The target is a Knr4/Smi1-like domain-containing protein from Bacteroidota, and the sequence used here may be a single domain of it. Its site combines helix, strand and loop, with many acidic side chains and several aromatic ones. The binder is a helical minibinder of 82 residues.

Target sequence: MNLLSQHLQFITKKSDHETLNKRFQTRYSYLPDDYLAFLKTYSLLTNQSDTTWFNSIADFNETNDENDFKWNEFEIQSLDAFDGDVEIEQEVKNFWNKHIPIILSVKKGYSYFAINVSEENFGKIYYGDEPEFEEAVLVSNSFTSFIEAIQNKSLKKEYLDLF

Starting binder: SRRRRIRALLMLLYLAEFILEEVERTGEEGPVSEVIEEYVGSPRVAEQLKSYAAEYEAEGLSAAEALRRVIRALEAAIEALR

Here is the predicted structure of the unmutated complex.
């Protein structure tokens, strides 16, 4: 995928030998084929200021326990904020069980795009931001349509400004 | 993991800048650690930011001045990794 039609371009070569690990696949057993093909193509894809990036297979496989920004950072923050409230914690986990964060951003506060992997909304792309990360809104009906909309600049300006 | 470290520092920088704007708008004066707790919902993230602010609080700086120092420290840390 080429993002040259946006205002910034970041392309890197992906290793053929990296695959999603068992821990990730246990949580997310089925991925949309167009997204999975994308994941296998790129090992790094980020905007010029490195403030908005696509999560890579390496990010999803990450086991580093340093205070690094993790692929599921916003789930971690939500669970931490609601520690001790079992009902809300379960709702947060239920949300993220259905939504894989595909793009994270710290450019204009914390925000993300996620791909839904539930039967009901399989492959749809959602946007969420702080402070109510789990109150996400539909952006696109598929990963392919979403990428095309970025390239064509047909998304809302507030989304395009993240890149 | 250098890239992820930079991103984690950018997260803290955004928070420090946001809190400083709110402190300047409201005139809030508490110790910077209490101000950080007010605005950061995640205890883990709050502790990270407070660790950057601890020496400035110990020096007796205002919340606003402590946050300006934290912002400069975070910017320097990010630049050192680039």
């Amino acid at each position: 995928m080429n993002l040259l039609s946006q205002h910034l371009q970041f392309i890197t070569k992906k290793s053929d030998h990296e695959t999603l690990n068992k821990r990730f696949q246990t949580r997310y057993s089925y991925l949309p084929d167009d997204y999975l093909a994308f994941l296998k193509t790129y090992s790094l894809l980020t905007n010029q200021s490195d403030t908005t990036w696509f999560n890579s297979i390496a990010d999803f496989n990450e086991t580093n326990d340093e205070n690094d920004f993790k692929w599921n950072e916003f789930e971690i923050q939500s669970l931490d904020a609601f520690d001790g409230d079992v009902e809300i914690e379960q709702e947060v986990k239920n949300f993220w069980n259905k939504h894989i964060p595909i793009i994270l951003s710290v450019k204009k506060g914390y925000s993300y795009f996620a791909i839904n992997v539930s039967e009901e909304n399989f492959g749809k792309i959602y946007y969420g931001d702080e402070p109510e990360f789990e109150e996400a809104v539909l952006v696109s009906n598929s990963f392919t349509s979403f990428i095309e909309a970025i390239q064509n600049k047909s998304l809302k300006k507030e989304y395009l400004d993240l890149f | 993991s250098r890239r992820r470290r930079i991103r984690a520092l950018l997260m803290l920088l955004y928070l420090a800048e946001f809190i400083l704007e709110e402190v300047e708008r409201t005139g809030e004066e508490g110790p910077v650690s209490e101000v950080i707790e007010e605005y950061v919902g995640s205890p883990r993230v709050a502790e990270q930011l407070k660790s950057y602010a601890a020496e400035y609080e110990a020096e007796g700086l205002s919340a606003a001045e402590a946050l300006r120092r934290v912002i400069r420290a975070l910017e320097a840390a990010i630049e050192a990794l680039r």

All structures and binding outcomes described here are computed, and none is measured. Each variant is compared with the parent sequence, meaning the best design up to that point.

The first variant changes Arg44 to Gln in the binder's third helix, where the arginine forms a salt bridge with target Glu73 and a backbone hydrogen bond with Asp80. The predicted binding outlook is negative. No reliable pose emerges, probably because neutral glutamine cannot replace the charge pairing.

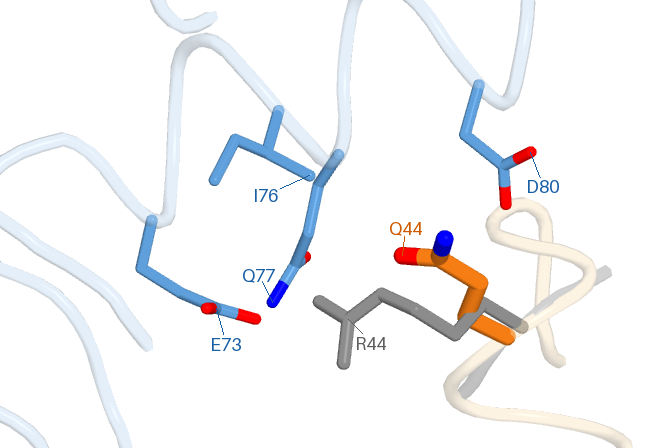
Arg44 to Gln, laid onto the parent's pose near target Glu73 and Asp80, with the old side chain gray, the new one orange and target residues blue. The close-ups each come from a single predicted structure, whose polar contacts are dashed; the text counts only contacts that most of the models share.

Met11 to Tyr alters a first-helix residue that rests against target Phe69 and Tyr110, with a backbone hydrogen bond to the latter. In this binder, the change has essentially no effect on predicted binding. Tyrosine lies against target Val106, Gly109 and Tyr110 and hydrogen-bonds to Glu130, while binder Arg7 gains a hydrogen bond to target Thr46. However, binder Arg4 loses its salt bridge to target Glu62, and binder Leu10 and Leu15 lose packing. Gains and losses may cancel, and methionine stays.

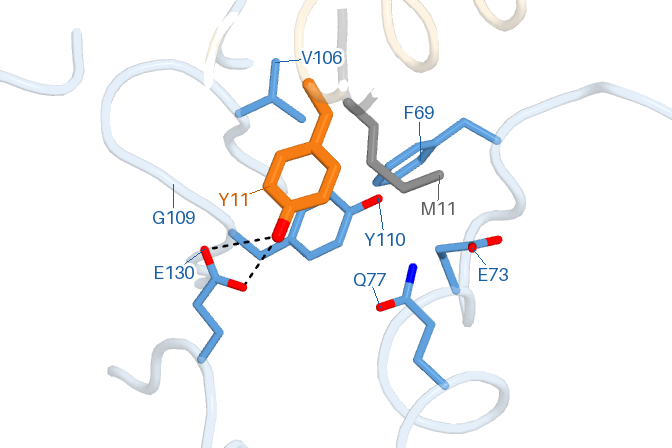
Met11 to Tyr, with target Phe69, Val106, Tyr110 and Glu130.

Met11 to Thr places a short, branched residue at the same contact with target Phe69 and Tyr110. Checked in silico, it looks like a downgrade. The complex is no longer placed with confidence. Since tyrosine is tolerated, the position probably needs enough bulk to reach the target's aromatic patch.

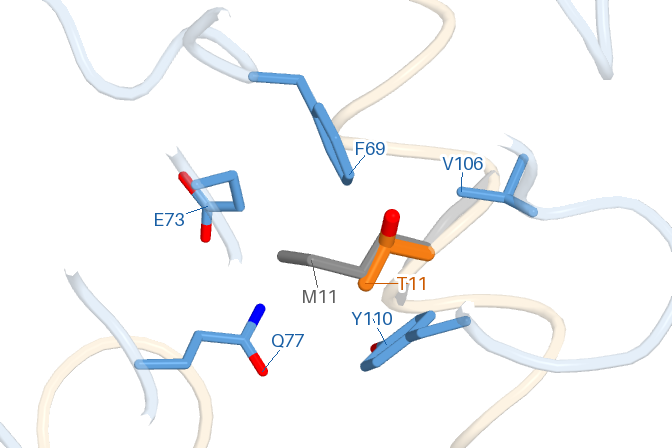
Met11 to Thr, laid onto the parent's pose near target Phe69 and Tyr110.

Arg7 to Glu reverses the charge of a first-helix residue that pairs with target Asp50 and lies against Trp53. The computed outlook for binding is unfavorable. The pose becomes uncertain, plausibly because an attraction to that aspartate turns into a repulsion.

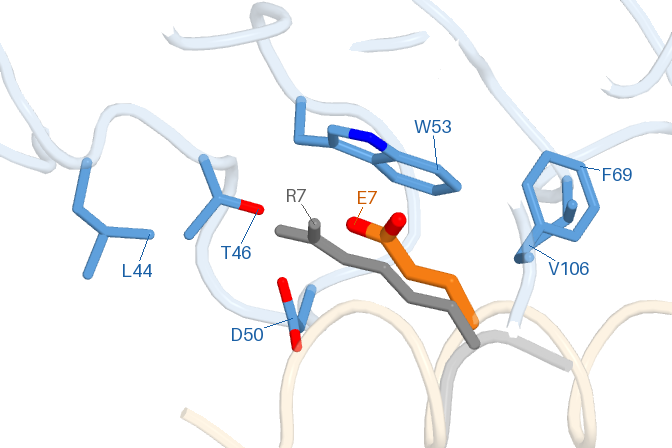
Arg7 to Glu, laid onto the parent's pose near target Asp50 and Trp53.

In the third helix, Val45 to Thr changes a side chain that sits against target Gln77. Introducing it impairs predicted binding, and no dependable pose remains. The two residues are similar in shape, so the cost may come from replacing a methyl group with a hydroxyl in a sheltered contact.

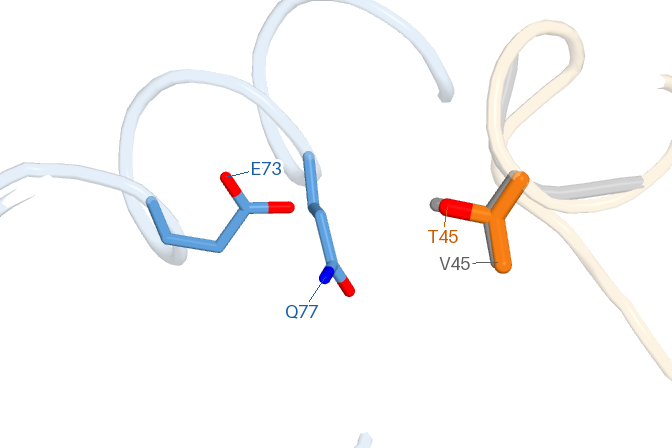
Val45 to Thr, laid onto the parent's pose near target Glu73 and Gln77.

Arg4 to Leu and Arg44 to Val are made together. In the parent, binder Arg4 forms salt bridges with target Glu62 and Asp68, and binder Arg44 with target Glu73. In silico, the pair looks like a step down, with no trustworthy pose. Hydrocarbon side chains are probably poor partners for these carboxylates, although the effects of the two changes cannot be separated.

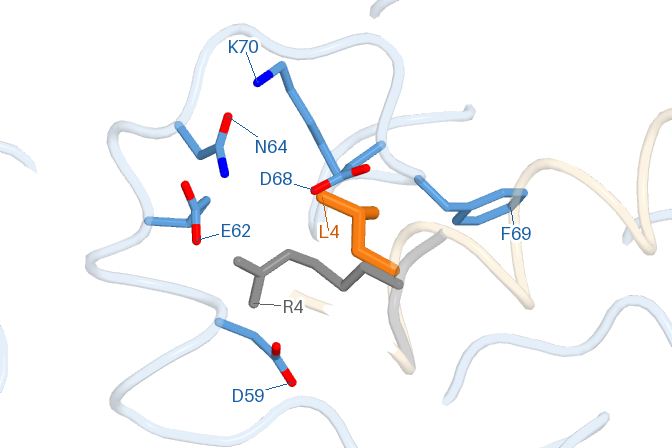
Arg4 to Leu, laid onto the parent's pose near target Glu62 and Asp68.

Another variant combines Arg5 to His, in the first helix, with Gly41 to Pro, in the loop before the third. The old residues only graze target Asp68 and Ala81, respectively. The predicted binding outlook is strongly positive. Histidine settles against target Asn67, while proline remains at the margin. Binder Arg4 gains a main-chain hydrogen bond with target Phe69, binder Ala8 packs against that same residue, and binder Met11 reaches target Glu73. Histidine may seat the helix better and proline may stiffen the loop, but neither can be credited alone. Both enter the parent sequence.

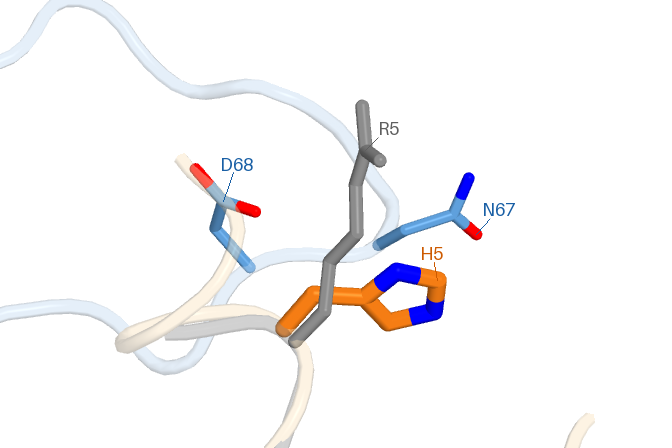
Arg5 to His, with target Asn67 and Asp68.

Ser42 to His changes the neighboring loop residue, which nestles against target Gln77 and Asp80 and hydrogen-bonds to the aspartate. In this binder, the change severely impairs predicted binding. No credible pose is found. An imidazole ring is probably too large for the space that serine occupies.

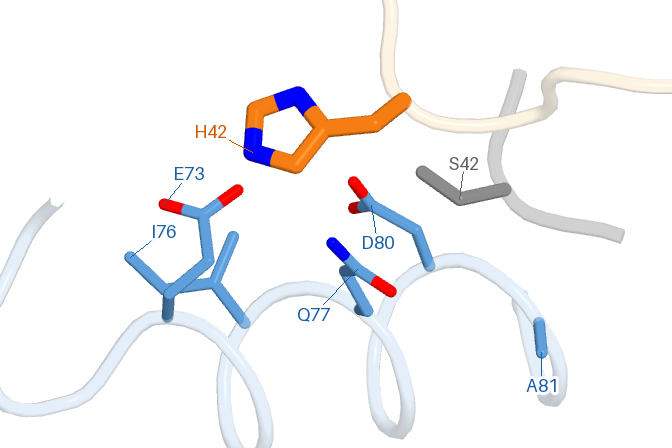
Ser42 to His, with target Gln77 and Asp80.

Arg7 to Tyr replaces the salt bridge partner of target Asp50, which in this parent also lies against target Trp53 and Phe69. By computation, it looks like a major downgrade. Tyrosine still touches both aromatic residues and hydrogen-bonds to the aspartate, which suggests that packing and a neutral hydrogen bond cannot substitute for positive charge.

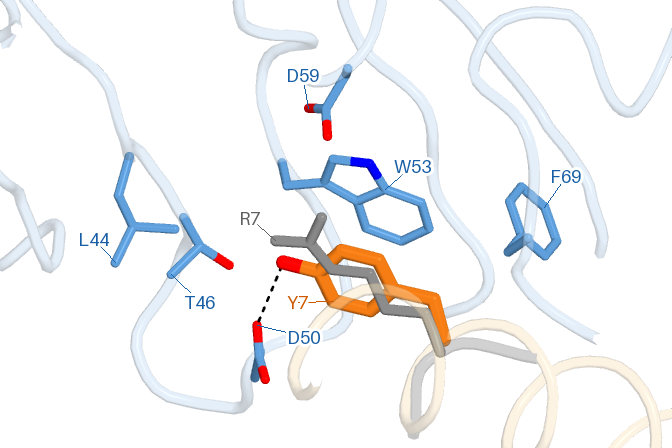
Arg7 to Tyr, with target Asp50, Trp53 and Phe69.

Arg7 to Glu is then made in the current parent, at the same contacts with target Asp50, Trp53 and Phe69. The modelled outlook for binding is strongly negative. The pose is again unresolved, consistent with a need for a cation here.

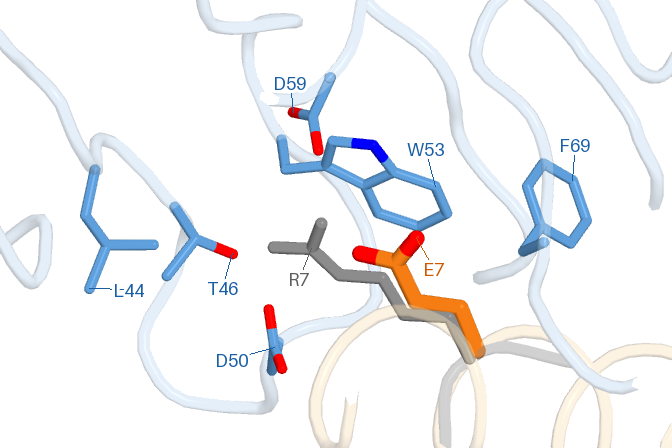
Arg7 to Glu, laid onto the parent's pose near target Asp50, Trp53 and Phe69.

Pro41 to Gln and Ser42 to Asp together alter the loop, where proline skims target Ala81 and serine hydrogen-bonds to target Asp80. Their introduction greatly weakens predicted binding and leaves the pose in doubt. Facing carboxylates may repel, and the loop may become more flexible, but either change could be responsible.

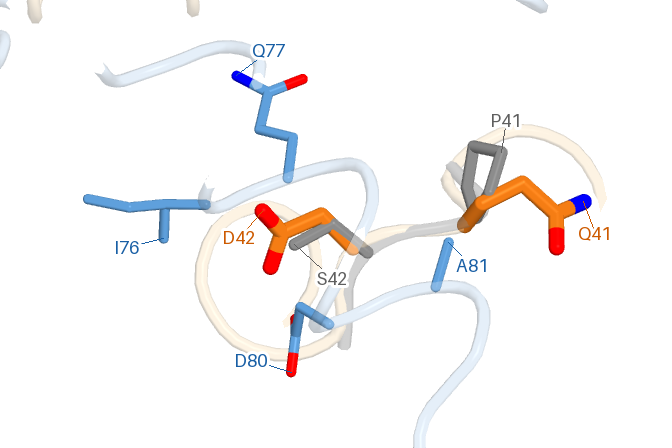
Ser42 to Asp and Pro41 to Gln, laid onto the parent's pose near target Asp80 and Ala81.

Leu10 to Pro affects a first-helix residue that now only brushes target Asp50, Thr51 and Val106. Checked in silico, it looks like a large setback, and the binder has no well-defined placement. Such light contacts hardly explain the loss. More likely, proline distorts the helix carrying binder Arg7 and Met11.

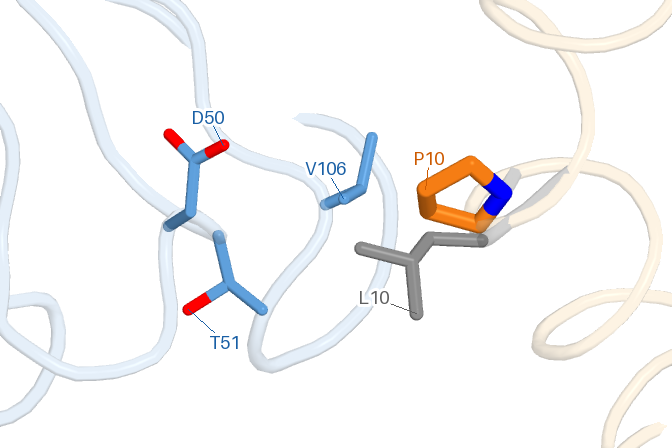
Leu10 to Pro, laid onto the parent's pose near target Asp50, Thr51 and Val106.

Ala8 to Gly removes a first-helix methyl group that rests on target Phe69. The predicted binding outlook is much poorer. Glycine scarcely reaches the ring, although binder Tyr14 gains packing against target Glu130. Lost nonpolar contact and a less stable helix may both contribute.

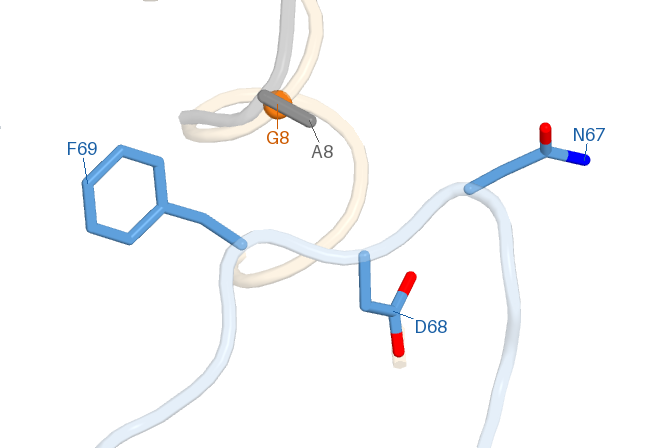
Ala8 to Gly, with target Asp68 and Phe69.

Arg4 to Asn shortens a residue that, in this parent, forms a salt bridge with target Asp59, lies against Glu62 and Asp68, and shares a main-chain hydrogen bond with Phe69. In this binder, the change improves predicted binding. Asparagine hydrogen-bonds to target Asp59 and Glu62 while keeping the Asp68 packing and the main-chain bond. A compact amide may satisfy these acids with less loss of flexibility than arginine. The change is carried forward.

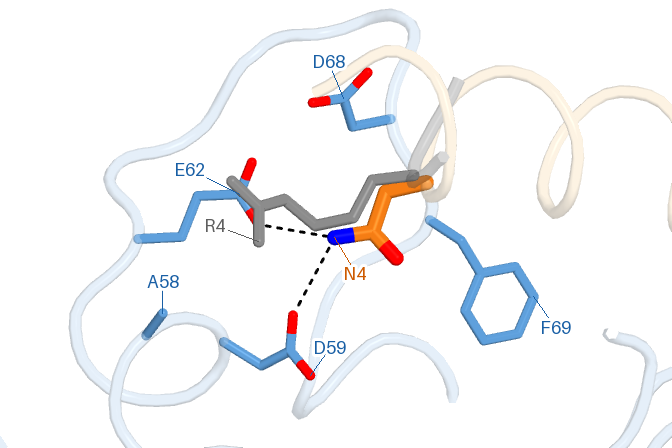
Arg4 to Asn, with target Asp59, Glu62, Asp68 and Phe69.

Asn4 to Gly is paired with His5 to Arg, altering both that hydrogen-bond network and the histidine's contact with target Asn67. In silico, the combination looks like a steep downgrade. Both new residues make only glancing contact, and binder Ala8 lifts away from target Asp68 and Phe69, although binder Tyr14 gains packing on target Lys108. The start of the helix appears to lose its anchorage, with neither change isolated as the cause.

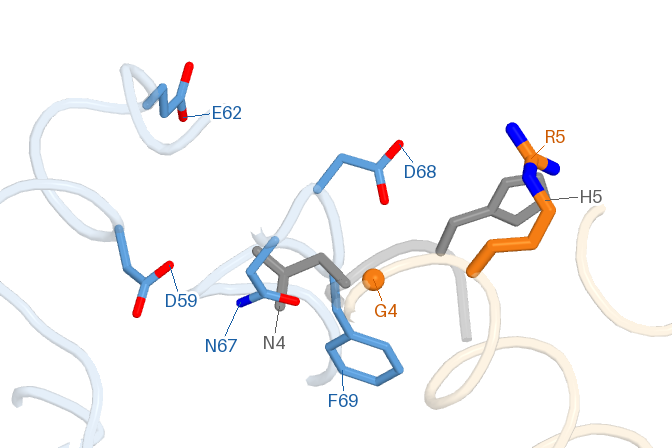
Asn4 to Gly and His5 to Arg, with target Asp59, Glu62, Asn67 and Phe69.

Tyr14 to Gln replaces a first-helix ring that lies against target Gly109 and Tyr110 and hydrogen-bonds to Glu130. The predicted binding outlook is positive. Glutamine keeps only the Gly109 contact. Binder Arg7 gains packing on target Asp50 and binder Met11 on target Val106, while binder Arg3 and Leu15 lose packing on target Asp50 and Tyr110, respectively. The contacts do not clearly explain the gain, though a slimmer residue may let the helix settle better. The change is retained.

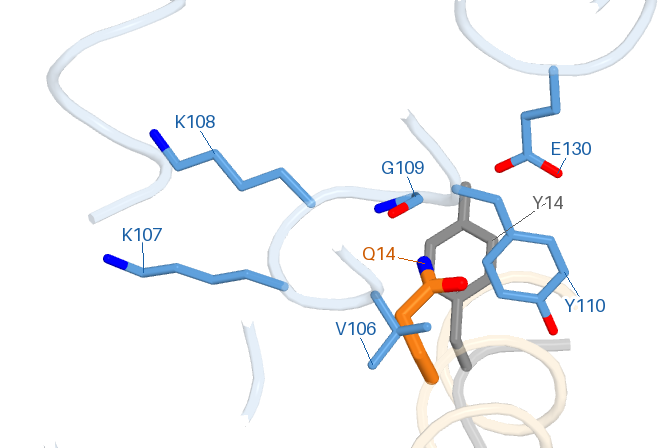
Tyr14 to Gln, with target Gly109, Tyr110 and Glu130.

The best design therefore carries Arg4 to Asn, Arg5 to His, Tyr14 to Gln and Gly41 to Pro. It is predicted to bind far better than the starting binder, and its interface is modelled with confidence.

Final binder: SRRNHIRALLMLLQLAEFILEEVERTGEEGPVSEVIEEYVPSPRVAEQLKSYAAEYEAEGLSAAEALRRVIRALEAAIEALR

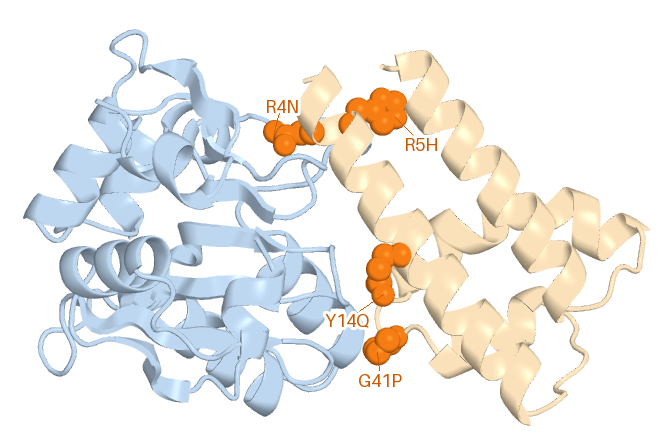
The final complex, with the target pale blue, the binder pale orange and side chains that differ from the start shown as orange spheres.

For this target, the predictions favor an intact first helix supported by a second contact region around the start of the third. They favor arginine at binder positions 7 and 44, facing target Asp50 and Glu73, but a compact hydrogen-bond donor at position 4, where asparagine meets target Asp59 and Glu62. Binder Ala8 and a large, mostly nonpolar residue at position 11 cover the patch around target Phe69 and Tyr110. Small, polar Ser42 and nonpolar Val45 suit the target helix bearing Gln77 and Asp80. Glutamine is preferred to tyrosine at binder position 14, while His5 and Pro41 are supported only as a pair. The predictions argue against losing the positive charge at binder position 7 or 44, adding bulk at 42, shortening 11, adding a hydroxyl at 45, or placing glycine or proline within the binding stretch of the first helix.